A nanobody against a Ktedonobacteria glyoxalase-like protein

The target was a glyoxalase-like domain-containing protein from Ktedonobacteria. Its site was a helical face and nearby loops. All structures and binding outcomes here came from computer prediction, not measurement.

Target sequence: MAQLLQITFDSANPQKLALFWAEVLGYHLQPPPHGFVSWEEWHQKEGHAQNAYDFAAIIDPKGLDSRIFFQRVPEPKAAKNRVHLDVNVSRRISEQPEEVKQNFVASEAERLKELGAREINRYNENGDYWITLADPEGNEFCIQ

Starting nanobody: EVQLVESGGGLVQAGGSLRLSCVASGITSDLDFIAWYRQPPGNERDWVATIVRDKKFYADSVKGRFTVSRDNAKNTLYLQMNSLEPEDTATYYCWDLYYEIWGQGTLVTVSS

Computed backbone of the complex, before any changes:
């Protein structure tokens, strides 16, 4: 039986990084449990002493994929990622011409840069096209 | 609820022109990726044209004859079809990537 996978980001600012990745993936911030107005209220009622902003999560609005979790850590990023996420932003137009797909991937890169990403490079060889970006905390990922 | 509604289809003679409209309702942002598809009778749905923000792309079979445009004030996408041929006979649909929705279609019949 295959196991389920959940991705967790270590982050200096979990709320802000979660909002960025929600835009990359078309996900939403996970709402607090039913009956609570905020995560702050939920944490207080559960008797937790922790800061509600030490964590964030984003969820697939269709409920198909595991959530992505973000947790505050004091250490800054110091080195290149050893795990690299690839996001297929053009999957739903796979039947359209390569020129359209490449233009859309480039357009998404510009949108994400307006939201705080930094472009590292572009790859266009052997019919493959992707753009490598860094998220607002410097984590490398690709869109294709 | 977001909806796309096509209109402007009908019967036209070969060599003629039609302008199709796709009106969006219930949207909260501009339609940044929207496309026209068509389904000829008894055949699969084919891609026709796409707007990606301010760039426009066309299938080879319609290039030079069809023009896509957008009026953001009216939340409307247009497909201007000129020099129509019988092979252009199809039900035409608009489709939005971000909302992941189709319109109901508008029938275009081109007579020889």
């Amino acid at each position: 039986m295959a196991q389920l996978l959940q991705i967790t980001f270590d982050s200096a600012n979990p709320q802000k990084l979660a909002l960025f990745w929600a835009e990359v993936l078309g996900y939403h911030l996970q709402p607090p449990p039913h009956g609570f107005v905020s995560w702050e209220e939920w944490h207080q009622k559960e008797g937790h002493a922790q800061n509600a902003y030490d964590f964030a999560a984003i969820i697939d609005p269709k409920g198909l994929d595991s959530r992505i979790f973000f947790q505050r850590v004091p250490e800054p990023k110091a080195a290149k990622n050893r795990v690299h996420l690839d996001v297929n932003v053009s999957r739903r137009i796979s039947e359209q011409p390569e020129e359209v797909k490449q233009n859309f991937v480039a357009s998404e890169a510009e949108r994400l840069k307006e939201l705080g990403a930094r472009e590292i490079n572009r790859y266009n060889e052997n019919g493959d096209y992707w753009i490598t970006l860094a998220d607002p905390e410097g984590n490398e990922f690709c869109i294709q | 609820e977001v909806q796309l509604v096509e209109s402007g289809g009908g019967l036209v003679q070969a060599g003629g022109s039609l302008r199709l409209s796709c009106v969006a309702s219930g949207i909260t942002s501009d339609l940044d990726f929207i496309a026209w598809y068509r389904q000829p009778p008894g055949n699969e749905r084919d891609w026709v044209a796409t707007i990606v923000r301010d760039k426009k792309f066309y299938a080879d079979s319609v290039k030079g004859r069809f023009t896509v445009s957008r009026d953001n004030a009216k939340n409307t996408l247009y497909l201007q079809m000129n020099s129509l041929e019988p092979e252009d006979t199809a039900t035409y649909y608009c489709w939005d990537l971000y909302y992941e929705i189709w319109g109901q279609g508008t029938l275009v019949t081109v007579s020889s």

Residues are numbered sequentially along each chain, not by an antibody scheme. Substitutions were all in the binder, and each variant was made from the best design so far, called the parent.

The first variant changed R to P at position 53 and E to K at 100. In CDR2, R53 had hydrogen-bonded to target S107, while E100 in CDR3 had salt-bridged target K62 and R92. Swapping these in left a weaker predicted binder, with no reliable pose. Lysine probably repelled the two basic residues, and proline may have strained CDR2.

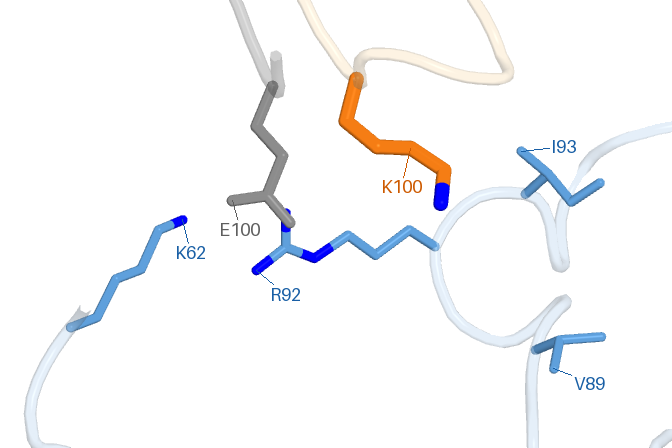
E to K at 100 beside target K62 and R92, with old side chains gray, new ones orange and target residues blue. These views use one predicted model apiece and draw its polar contacts as dashes; only those that persist from model to model count as bonds in the text.

Next came F to P at 57 and Y to R at 98. F57 had lain against target E99, V100 and N103, and Y98 had touched target F104 and hydrogen-bonded to E108. According to the prediction, the variant was far worse at holding the target. It could not be placed with confidence, perhaps because two contacting rings were gone.

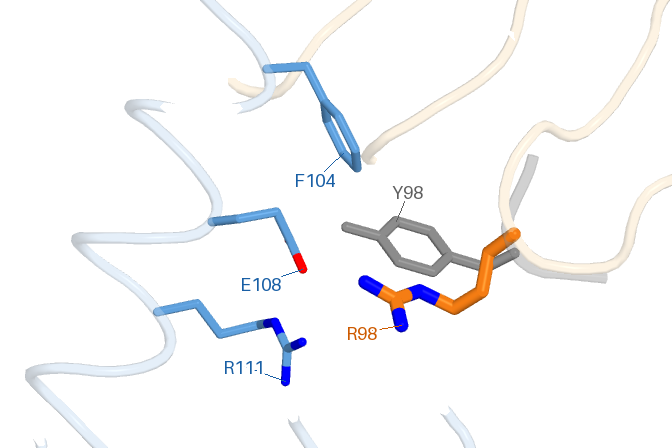
Y to R at 98, overlaid on the parent's pose, with target F104, E108 and R111.

Another variant took F to L at 33, in CDR1, and V to L at 52. F33 had covered target I93, V100 and F104, whereas V52 reached only F104. Versus the parent, it was predicted to bind far better, and it was carried forward. L33 gave up target V100, but L52 added N103, so the longer side chain at 52 plausibly filled spare room along the helix.

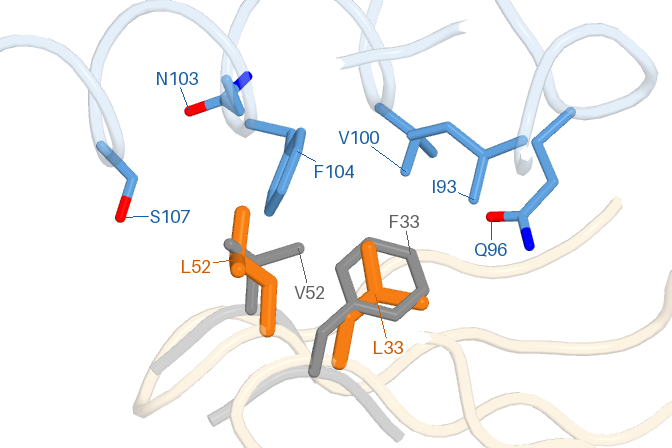
Leucines at 33 and 52 with target I93, V100, N103 and F104.

L to Y at 31 was then paired with E to A at 100. L31 had no stable contact, and E100 still bridged target K62 and R92. With these in place, the modelled target was engaged far worse. Neither new residue made steady contact, and binder L33 lost its packing. The missing salt bridges were the likeliest cause.

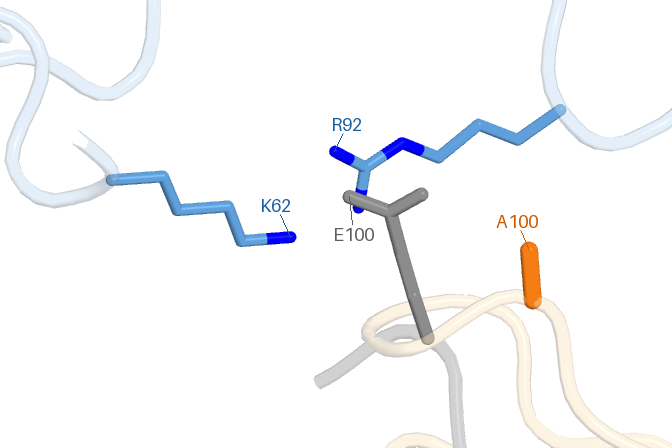
E to A at 100 with target K62 and R92.

L to Y at 31, still a position without steady contact, was also tried with L to F at 33, where leucine touched target I93 and F104. The pair reinforced the predicted interaction, and this variant became the parent. F33 spread over target I93, Q96, V100 and F104, and binder Y98 regained F104 and E108. Y31 found no steady partner, so the broader ring at 33 was the more evident explanation.

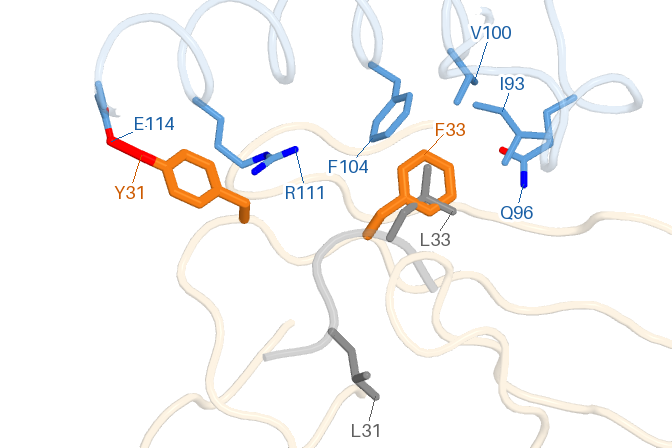
L to F at 33 and L to Y at 31, with target I93, V100, F104, R111 and E114.

F to I at 57 came with W to D at 95. F57 had rested on target E99, V100 and N103, and W95 on R92 and I93. When these were introduced, the computed complex was far weaker and had no dependable pose. Aspartate probably could not replace tryptophan's broad surface, even beside an arginine.

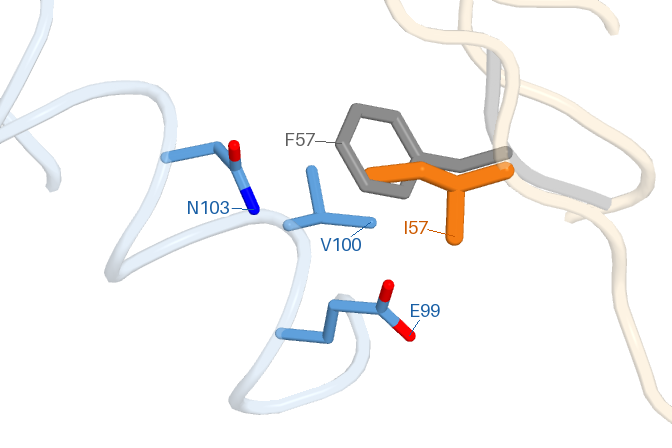
F to I at 57 with target E99, V100 and N103.

The next substitutions were R to G at 53, L to Y at 97 and Y to D at 98. R53 had only grazed target S107, L97 had touched R92, I93 and F104, and Y98 had held F104 and E108. Swapping them in gave a weaker predicted binder. Y97 added hydrogen bonds to target V89 and R92, but G53 made no steady contact and D98 only brushed R92. Losing the ring at 98 may have outweighed the new bonds.

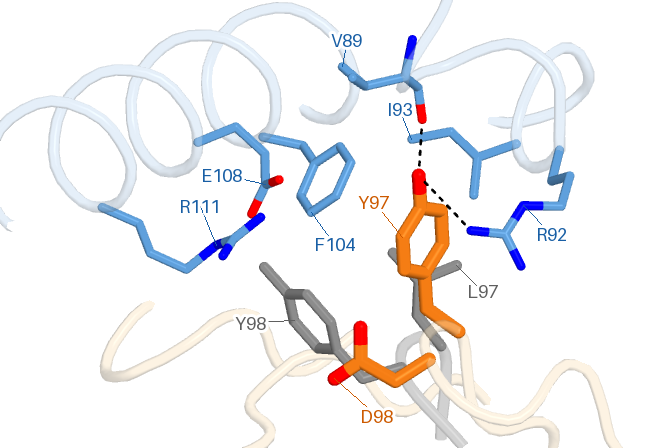
L to Y at 97 and Y to D at 98, with target V89, R92, F104 and E108.

K to L at 55 was combined with Y to E at 98. K55 had hydrogen-bonded to target N103, and Y98 to E108. The prediction made this variant far worse at holding the target. The pose shifted: L55 met target F104 and S107, E98 salt-bridged K62 and R92, and binder Y37 lost target E95. The new acid may have drawn the binder out of register.

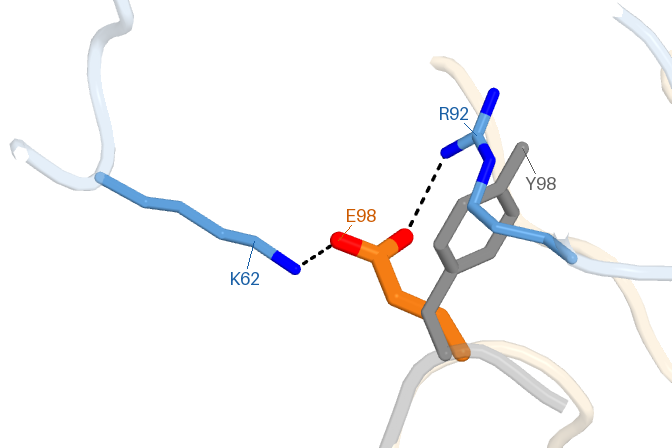
Y to E at 98 with target K62 and R92, the parent overlaid on the variant's pose.

One variant changed K to T at 56, L to I at 97 and Y to S at 99. Only L97 had made steady contact, with target R92, I93 and F104. Versus the parent, it bound better in the prediction and took its place. I97 kept F104 and made a backbone hydrogen bond to R92, binder Y31 gained target E110, and T56 and S99 stayed off the interface. CDR3 may have settled more favorably, though no substitution was isolated.

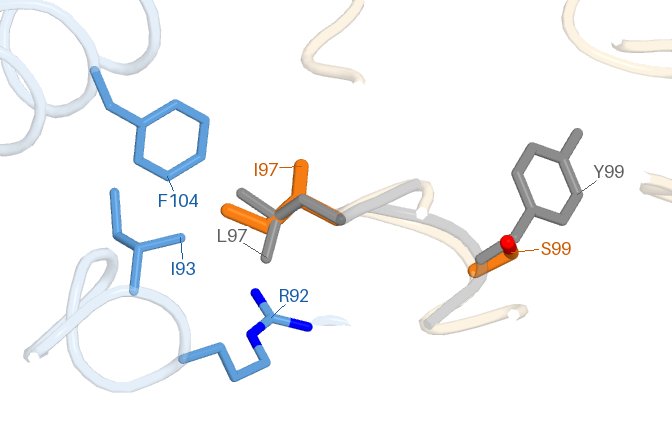
L to I at 97 and Y to S at 99, with target R92, I93 and F104.

Y to L at 31 was tested with Y to D at 98. In this parent, Y31 lay on target E110, R111 and E114 and hydrogen-bonded to E114, while Y98 held F104 and E108. With both in place, predicted engagement was far worse. L31 lost contact, D98 made only a backbone bond to target R92, and binder F33 lost I93 and V100. The tyrosines had probably steadied the binder along the helix.

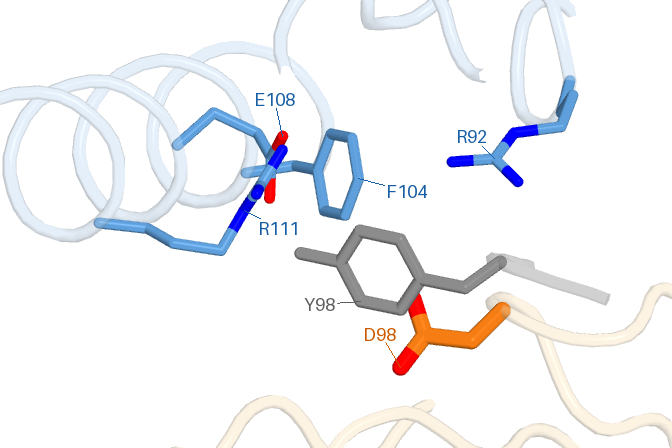
Y to D at 98 with target R92, F104, E108 and R111.

F to W at 33 and L to K at 52 followed. F33 had covered target I93, Q96, V100 and F104, and L52 had met N103, F104 and S107. These undermined the modelled interaction. W33 moved to N103, F104 and S107, and K52 scarcely reached S107. Extra bulk and charge apparently suited this largely nonpolar patch poorly.

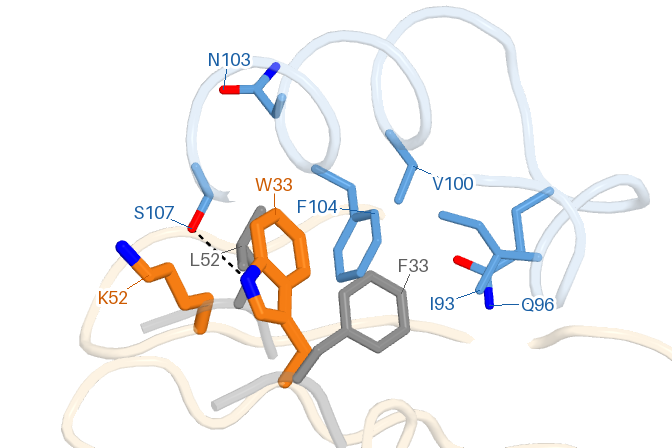
F to W at 33 and L to K at 52, with target I93, V100, F104 and S107.

Y to L at 31 was then joined by E to N at 100, at the positions contacting target E110, R111 and E114, and K62 and R92, respectively. When these were introduced, the predicted complex was weaker. L31 had no steady partner. N100 still leaned on R92 but formed no salt bridges, suggesting that charge mattered as well as shape.

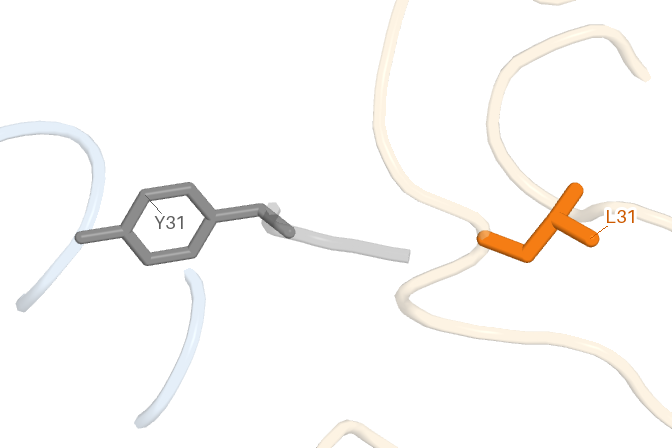
Y to L at 31, the parent overlaid on the variant's pose, with no target residue near enough to draw.

Another set was Y to L at 31, R to K at 53 and I to F at 97. Y31 had bonded to target E114, R53 had skimmed S107, and I97 had contacted R92 and F104. Swapping these in left a far weaker predicted binder. L31 lost contact and K53 changed little. F97 added target I93, but binder T50, L52 and W95 each lost a contact, so the larger ring may have crowded the interface.

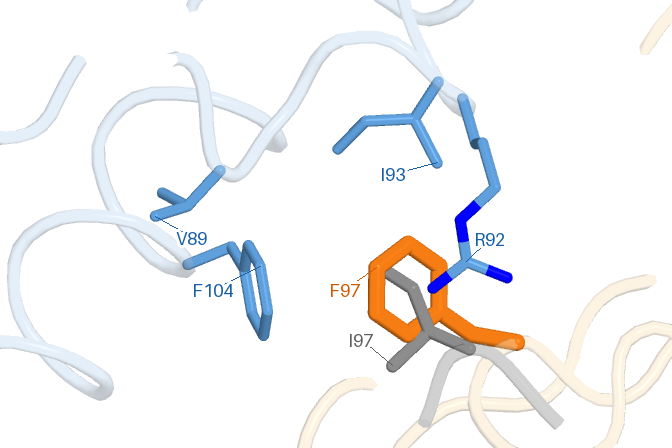
I to F at 97 with target V89, R92, I93 and F104.

I to F at 97 also came with F to H at 33 and L to V at 52. All three old residues had touched target F104, with F33 also covering I93, Q96 and V100. According to the prediction, the variant held the target less well. H33 kept only F104 and bonded to S107, V52 made glancing contacts, F97 lost the backbone bond to R92, and binder Y31 lost its hold. Thinner nonpolar packing was a likely reason.

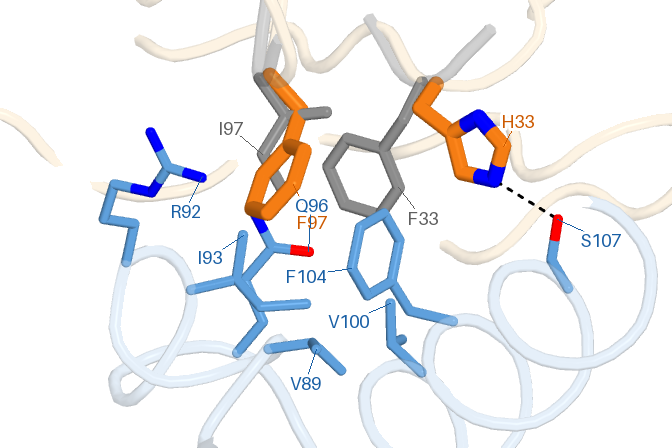
F to H at 33 and I to F at 97, with target R92, I93, V100, F104 and S107.

I to L at 97 was paired with Y to F at 98. I97 had made the backbone bond to target R92, and Y98 had bonded to E108. Versus the parent, predicted binding was worse. L97 touched R92 and F104 without that bond, F98 had no steady contact, and binder Y31 lost E110 and E114. The hydroxyl may have been what held the ring at 98 in place.

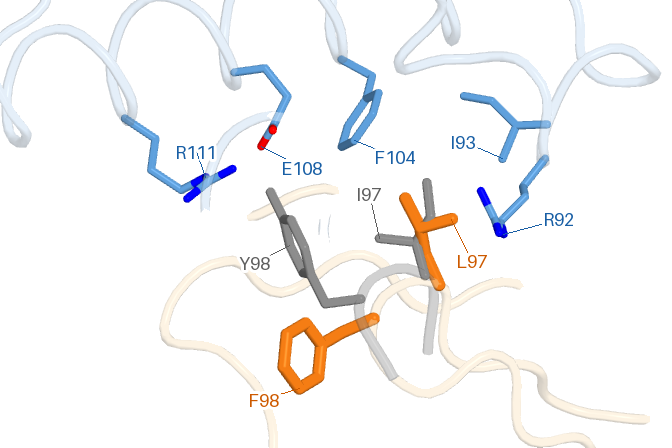
I to L at 97 and Y to F at 98, with target R92, F104 and E108.

The best design overall carried Y31, L52, T56, I97 and S99. It was predicted to bind far better than the start, with a confidently modelled interface.

Final nanobody: EVQLVESGGGLVQAGGSLRLSCVASGITSDYDFIAWYRQPPGNERDWVATILRDKTFYADSVKGRFTVSRDNAKNTLYLQMNSLEPEDTATYYCWDIYSEIWGQGTLVTVSS

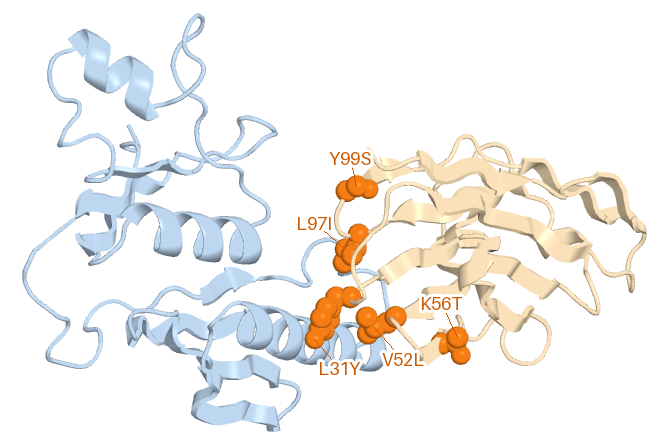
The final complex, target pale blue and binder pale orange, with side chains that differ from the start as orange spheres.

Substitutions always came in groups, so preferences at single positions remained inferences. The predictions favored nonpolar cover for target I93, V100 and F104, supplied by binder F33, L52, F57, W95 and I97. Around that core they favored tyrosines at 31 and 98, bonding to target E114 and E108, and an acid at 100 facing K62 and R92. Binder Y37, W47 and T50, never varied, bonded to target Q96. The predictions argued against proline in CDR2, tryptophan or histidine at 33, charge at 52, 95 or 98, rings at 97, and removing the acid at 100.